# Recognition of a cupin domain protein by a nanobody

The starting design is a 124-residue nanobody (VHH) modelled against the strands and loops of a cupin domain-containing protein from Arthrobacter. All structures and binding outcomes described here are computed, not measured.

Target sequence: MTDARSHDIGEPKIKETSVTAGQTEASVRLWGRDGEATGIWEVTPGTFKSTRPGFDEVCYILSGEGTITEPDGTSFELRPGTLFVTPSGWEASWTVRETLRKVWFTSQLPA

Starting nanobody: QVQLQESGGGLVQAGGSLRLSCAASGRTSSLFSMGWFRQAPGKEREFVAAVNLRGGTTYYADSVKGRFTISRDNAKNTVFLQMNSLKPEDTAVYYCAGQETPRDGFSASWVDYWGKGTQVTVSS

Folding the sequences together gives this model.
Amino acid sequence: MTDARSHDIGEPKIKETSVTAGQTEASVRLWGRDGEATGIWEVTPGTFKSTRPGFDEVCYILSGEGTITEPDGTSFELRPGTLFVTPSGWEASWTVRETLRKVWFTSQLPA
Amino acid sequence: QVQLQESGGGLVQAGGSLRLSCAASGRTSSLFSMGWFRQAPGKEREFVAAVNLRGGTTYYADSVKGRFTISRDNAKNTVFLQMNSLKPEDTAVYYCAGQETPRDGFSASWVDYWGKGTQVTVSS
């Protein structure tokens, strides 16, 4: 058992899909097996591209603010309490205004 | 903990083929995906190919599409890289990579476990 809002998620790394200089992310896997995993992730302010190659992800925002914009221009806001699912093949741009912390669960598509 | 062991590297003439293998041992059920990166002298490690271990979906760098094929064994703890139509530009140390934490890119930060690497040299 852990407090997801304050759990140490390790050393930040440059967000390699970012279009913003200096944006960093960190992630920790708390559980996983057989193509399923859950953990905590954090990203600093900036804009990055996000994809889901071959897995679905359930996302729950613990803190921060941002906007997700999908390729057709559709957008929605991220705030504490936002719950959403990103299916396999999903892609979008995230614009983070205040450092985001997210609980995530991923499930790889079956064969 | 997961350990990765590569084999199958060597010297080959341009146009030739090689098959690399990577065996995972230890807590292999925690692995989400496995794949290959390579590093030529003086260059950064670059993504080559990956396979999702449960679903079998494969991904390739543009530079190797149509020439390289990644596959996995039935136990999902060994992956193979069939490298055909090899070019001198494919010369590099090839590293097996294992992923536990899913990420939305195929960079070195995608990788949770590295193998020690196996040399592939393609002569003209």

Numbering runs sequentially along each chain and follows no antibody scheme. All three binding loops take part. In CDR1, S29 forms a backbone hydrogen bond with target D34, and F32 rests against target G35, F55, T106 and Q108. CDR2 gathers around target Q108 and P53, while its R54 forms a salt bridge with target E36. In CDR3, P102 lies against target F55, W104 and T106, and the acids E100 and D104 pair with target R29 and K15, respectively.

Each candidate is made from the best design so far, called the parent, and compared with it. Residues belong to the nanobody unless marked as the target's.

## 1. T57R

With the CDR2 replacement T57R, predicted affinity increases. Threonine makes no lasting contact, whereas arginine lies against target L109 and hydrogen-bonds to the backbone of target P110. The longer side chain probably spans a gap that threonine cannot. This candidate becomes the parent.

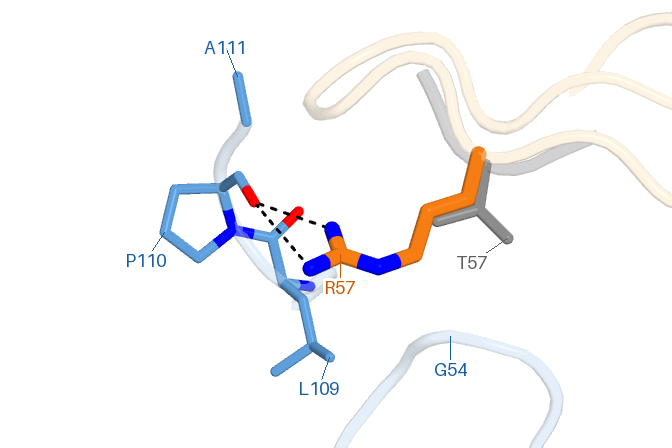
T57R near target G54, L109, P110 and A111, with the old side chain gray, the new one orange and target residues blue. These views use one predicted model apiece and draw its polar contacts as dashes; the text follows the consensus of the predictions, so the two can differ.

## 2. G55Y

G55Y, also in CDR2, is predicted to impair binding severely. Glycine only grazes the target's C-terminal tail, while tyrosine leans on target Q108, L109 and P110. Despite this added contact, S33 and N52 lose hydrogen bonds to target Q108, and S29 loses its bond to target D34. Accommodating the ring appears to disturb the surrounding interface.

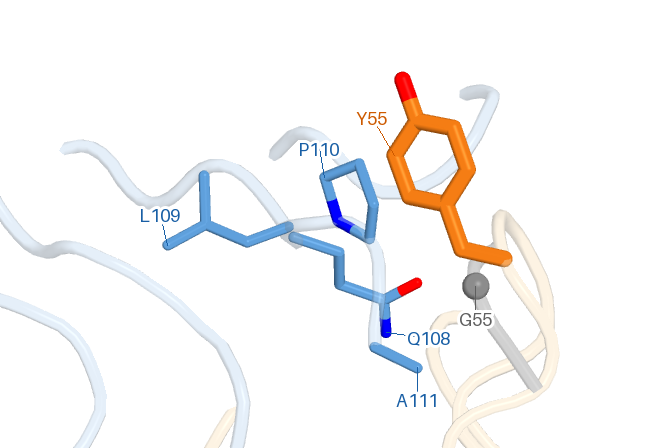
G55Y beside target Q108, L109, P110 and A111.

## 3. D104N

In CDR3, D104N causes a large decrease in predicted affinity. Aspartate forms a salt bridge with target K15 and hydrogen bonds with target S50 and T51. Asparagine keeps only the contacts with target S50. Because the two side chains are nearly the same shape, the charge and hydrogen-bonding pattern of the carboxylate are the likely difference.

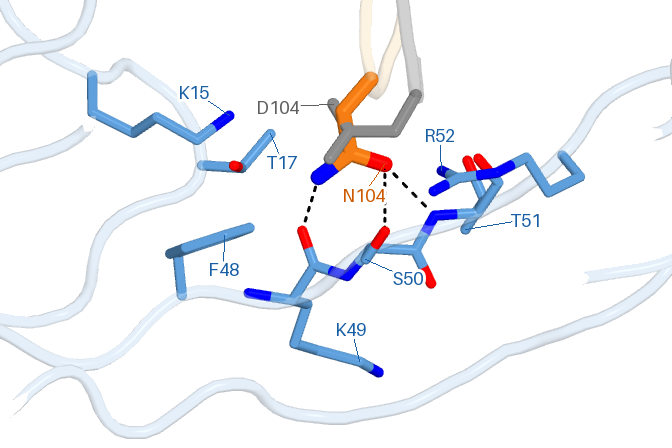
D104N with target K15, S50, T51 and R52.

## 4. F32A

Predicted affinity decreases with the CDR1 replacement F32A. The backbone hydrogen bond to target Q108 survives, but the ring's packing against target G35, F55, T106 and Q108 is gone. A methyl group is presumably too small to cover this surface.

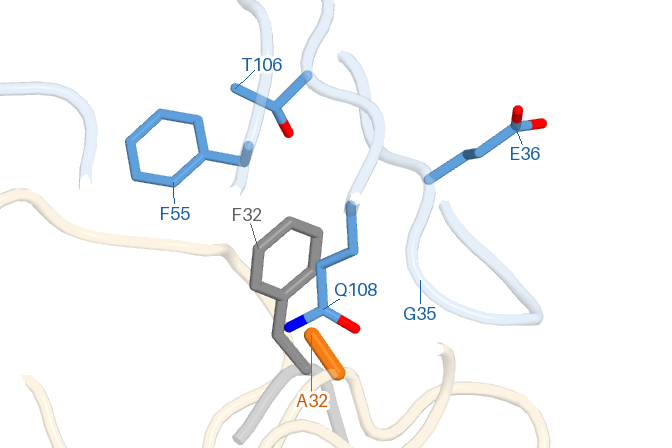
F32A among target G35, F55, T106 and Q108.

## 5. R57Y and D104T

Together, R57Y in CDR2 and D104T in CDR3 are predicted to impair binding greatly. Residue 57 leaves target L109 and P110 for target P53 and G54. Threonine at 104 touches target P53 and F55 but makes none of aspartate's polar contacts. Their loss is a plausible cause in light of candidate 3, although the effects of the two replacements cannot be separated.

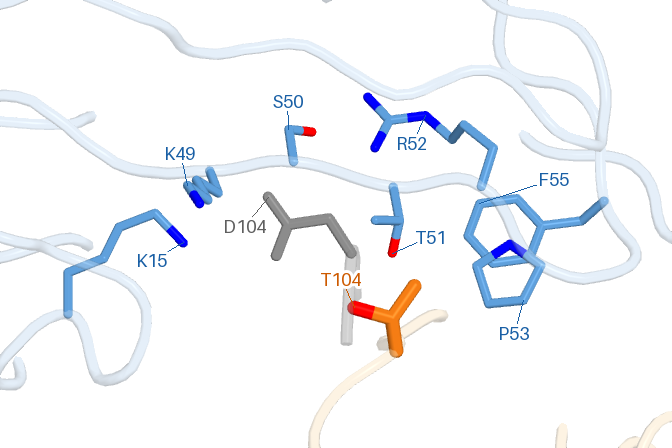
D104T with target K15, S50, T51, P53 and F55.

## 6. P102L

The CDR3 replacement P102L sharply decreases predicted affinity. In the parent, proline nestles against target A37, F55, W104 and T106. Leucine meets only target F55 and Q108, and F32 loses contact with target F55 and T106. Proline's compact ring, which also restrains the backbone, may be what lets residues 32 and 102 share this patch.

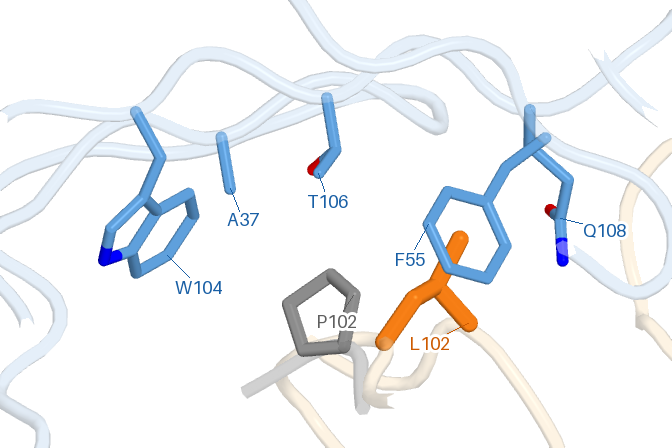
P102L among target A37, F55, W104, T106 and Q108.

## 7. D104Y

With D104Y in CDR3, predicted affinity decreases steeply. A bulky, neutral ring replaces the small acid that engages target K15, S50 and T51. The candidate cannot be placed reliably on the target, so its new contacts are unknown.

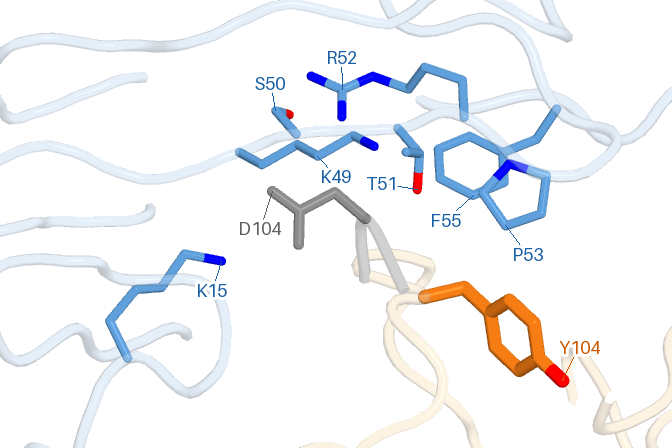
D104Y laid onto the parent's pose, near target K15, S50, T51 and R52.

## 8. S109K

S109K, farther along CDR3, is predicted to impair binding. The backbone bond to target K13 remains, and serine's hydrogen bond to target E16 becomes a salt bridge. Meanwhile, S107 no longer rests against that glutamate, and S33 loses its bond to target Q108. These contacts do not clearly explain the result, though an ion pair need not repay the cost of desolvating and ordering a lysine.

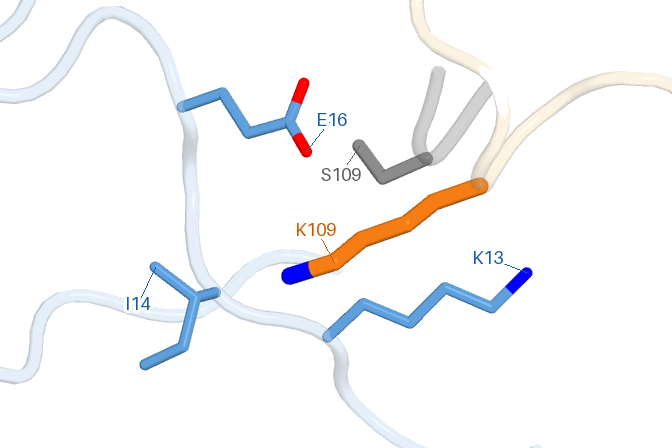
S109K beside target K13, I14 and E16.

## 9. G55A

G55A adds a methyl group to CDR2, and predicted affinity decreases greatly. Alanine has no persistent contact with the target. As with tyrosine here, S33 and N52 lose their bonds to target Q108, and this time F32 also parts from target T106. Since both a small and a large side chain are costly, the loop may need a backbone conformation that glycine adopts most easily.

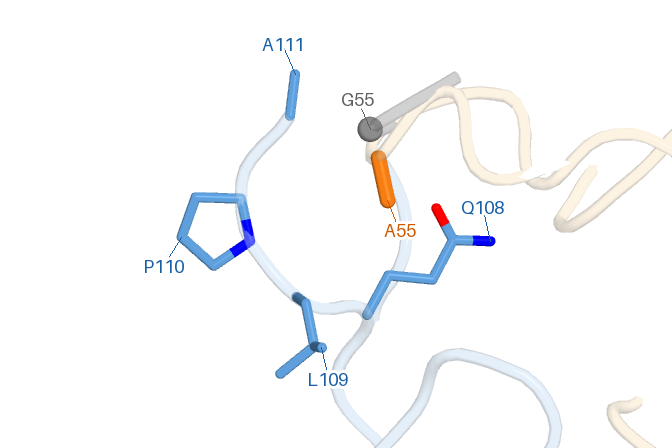
G55A beside target Q108, L109, P110 and A111.

## 10. T101L and D104M

The CDR3 pair T101L and D104M is predicted to impair binding severely. In the parent, T101 touches target W104 and D104 makes polar contacts with target K15, S50 and T51. No dependable arrangement emerges for the new complex. Removing the aspartate may be sufficient explanation, but the leucine's share is unknown.

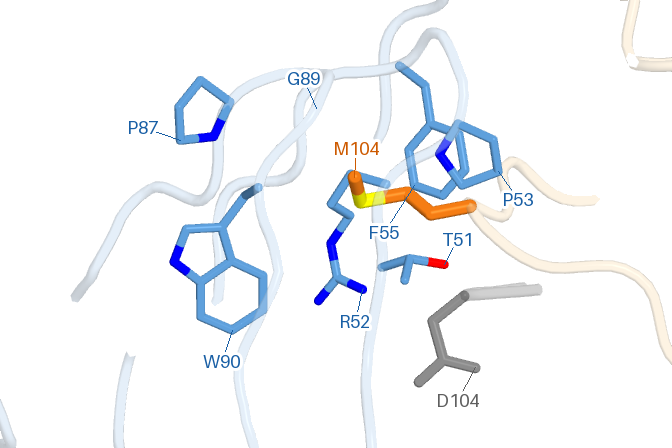
D104M laid onto the parent's pose, near target T51, R52, P53 and F55.

## 11. L53M

L53M in CDR2 leaves predicted affinity essentially unchanged. Leucine only brushes target Q108, and methionine bonds to it through the backbone, so neither side chain seems to contribute much. The bond from S33 to target Q108 disappears here too, suggesting that its loss alone does not explain the earlier decreases. The parent is retained.

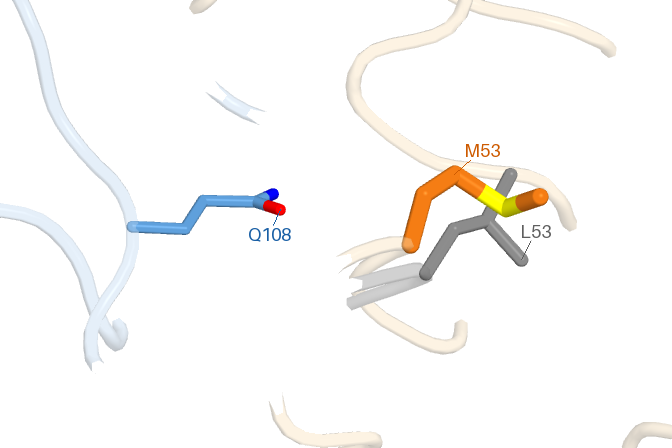
L53M next to target Q108.

## 12. F32M and D104N

Combining F32M in CDR1 with D104N in CDR3 produces a large decrease in predicted affinity. Methionine keeps contact with target G35 and Q108 but trades target F55 and T106 for target E36 and A37. Asparagine hydrogen-bonds to target T51 and R52 but cannot form a salt bridge. D104N is very costly by itself, so this candidate says little about methionine at 32.

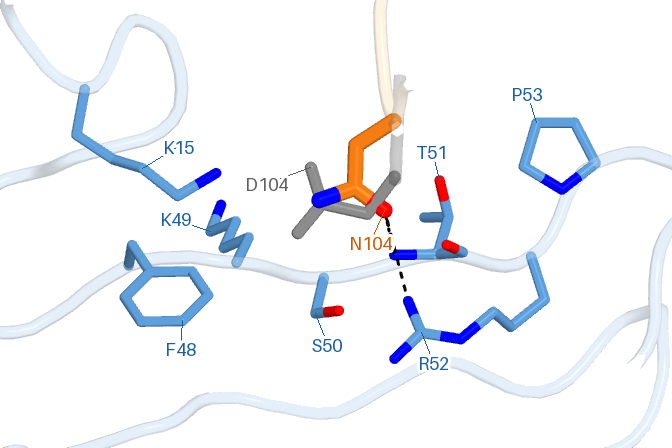
D104N with target K15, S50, T51, R52 and P53.

## 13. S29T

Predicted affinity stays about level with the CDR1 replacement S29T. The hydrogen bond to target D34 runs from backbone to backbone, and threonine, another small polar residue, preserves it. The parent still carries T57R alone.

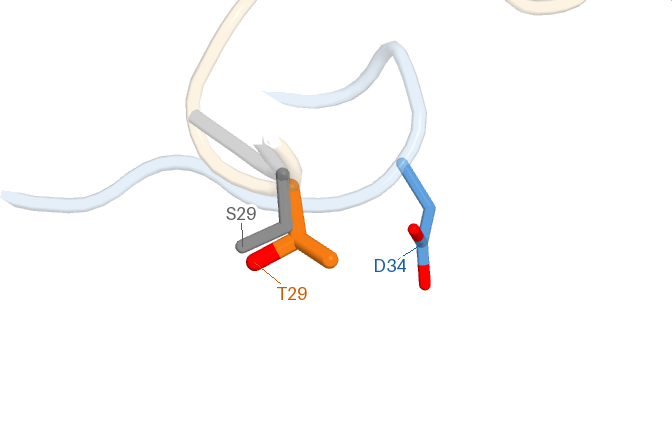
S29T next to target D34.

## 14. F32D

F32D in CDR1 is predicted to impair binding greatly. Aspartate adds a hydrogen bond to target Q108 but gives up the ring's packing. In CDR2, N52 and R54 lose bonds to target P53 and S107, respectively. The penalty exceeds that of alanine, perhaps because a charge now sits by a partly nonpolar surface and near the acidic target E36.

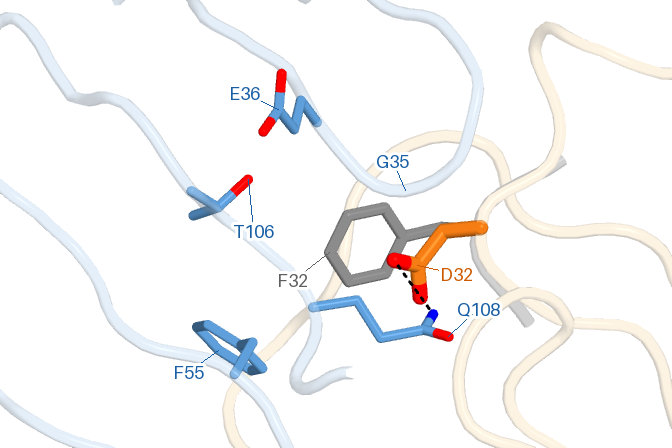
F32D among target G35, E36, F55, T106 and Q108.

## 15. G105I

G105I in CDR3 is predicted to improve binding. Glycine scarcely reaches target T51, whereas isoleucine settles against target E16 and T17. This added surface apparently outweighs losses elsewhere, including the contact of F32 with target T106, as well as the approach of R103 to the like-charged target K15. The candidate becomes the parent, carrying T57R and G105I.

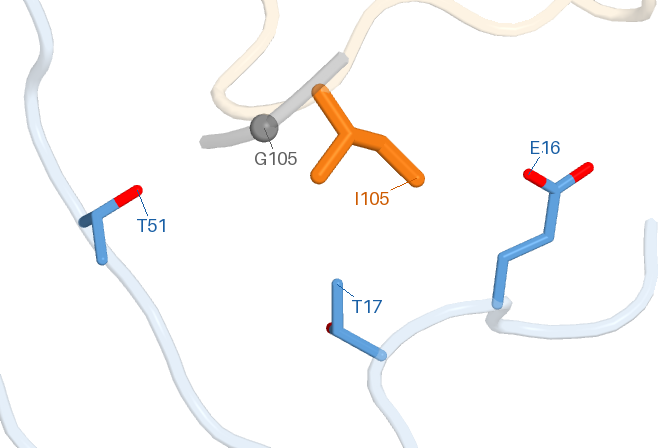
G105I with target E16, T17 and T51.

## 16. D104S

With D104S in CDR3, predicted affinity decreases sharply, and the modelled complex is too uncertain to assign contacts. In this parent, aspartate touches target T51 and bonds to its backbone, with no salt bridge to target K15. Its value therefore seems to extend beyond that particular ion pair, perhaps to backbone recognition or the shape of CDR3.

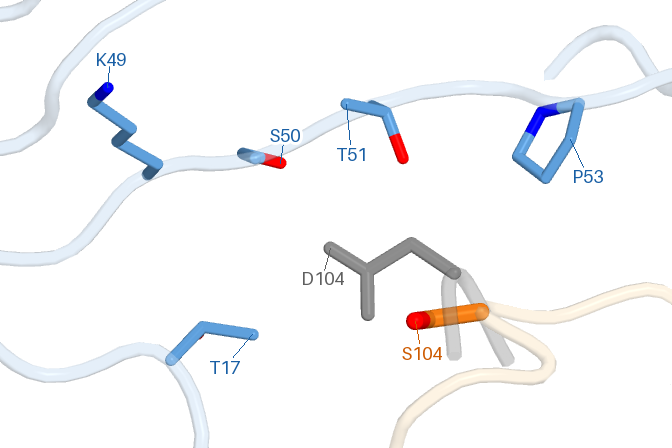
D104S laid onto the parent's pose, near target T17, S50, T51 and P53.

## 17. L53H and I105Y

When L53H in CDR2 accompanies I105Y in CDR3, predicted affinity increases. Histidine lies against target D34 and G35, which leucine does not, and its backbone bonds to target Q108. Tyrosine keeps the contact with target E16 and T17 and adds a hydrogen bond to target E25. F32 also regains target T106, although R54 loses its bond to target S107. Both polar rings plausibly suit these acidic surfaces, but neither can be credited alone. Both are carried forward.

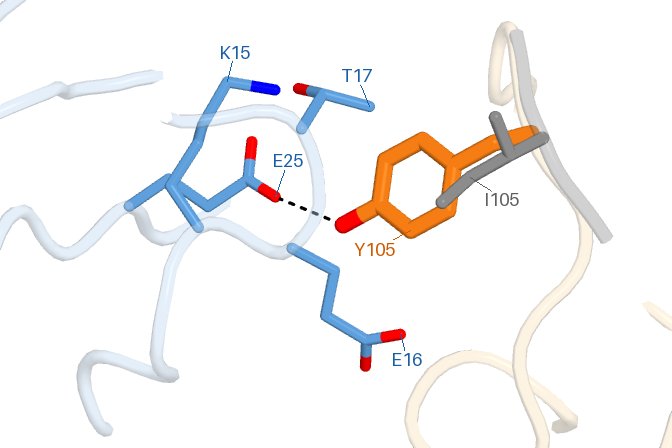
I105Y with target K15, E16, T17 and E25.

## 18. S29F

The CDR1 replacement S29F is predicted to impair binding severely. The backbone bond to target D34 is lost, and phenylalanine finds no stable partner. S30 also loses its bond to target R29, and F32 separates from target G35 and F55. Given that threonine is tolerated in an earlier parent, the bulky ring probably shifts the loop.

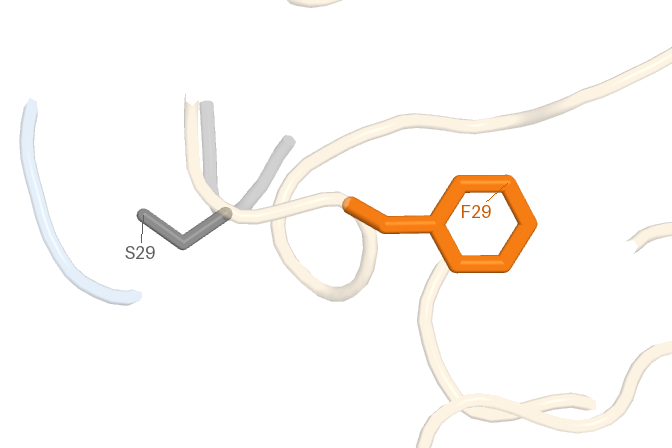
S29F, with the parent laid onto the new pose and no target residue close enough to draw.

## The resulting design

The best design is candidate 17, which differs from the start by L53H, T57R and G105Y. Its predicted affinity is far higher than that of the starting design, and its interface is modelled with confidence.

Final nanobody: QVQLQESGGGLVQAGGSLRLSCAASGRTSSLFSMGWFRQAPGKEREFVAAVNHRGGRTYYADSVKGRFTISRDNAKNTVFLQMNSLKPEDTAVYYCAGQETPRDYFSASWVDYWGKGTQVTVSS

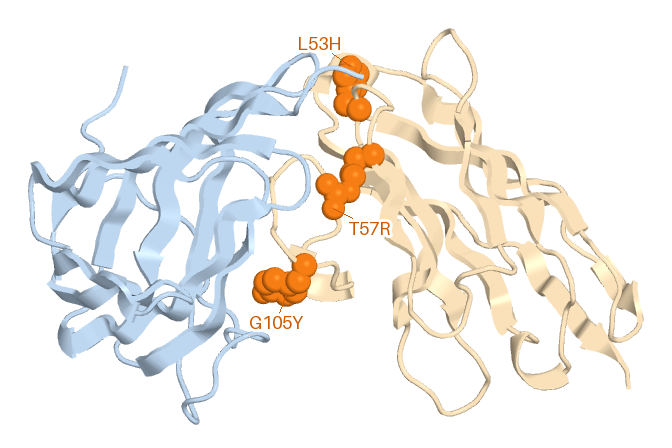
The whole final complex, with the target pale blue, the nanobody pale orange and the side chains that differ from the start as orange spheres.

## What this target wants from a binder

The predictions favor a closely fitted nonpolar center, with phenylalanine at 32 and proline at 102 together covering target F55, W104 and T106. Beside it they consistently favor aspartate at 104, which in the final model hydrogen-bonds to target S50 and T51 and pairs with target R52. Salt bridges from R54 to target E36 and from E100 to target R29 appear in both the starting and final models, though no replacement tests them.

Predicted gains come from positions that initially make little contact. At 105, isoleucine or tyrosine covers target E16 and T17, and the best combination joins tyrosine there with histidine at 53. Arginine is favored over threonine at 57, although it ends up against target P53, so its benefit cannot be firmly tied to its early contact with the target's tail.

The predictions also favor residues that appear to preserve loop shape, namely glycine at 55 and a small residue such as serine or threonine at 29. They argue against adding a side chain at 55, a bulky ring at 29, alanine or aspartate at 32, leucine at 102, lysine in place of serine at 109, and every tested replacement of D104. On this target, added contact seems to help most when the nonpolar center and the aspartate stay in place.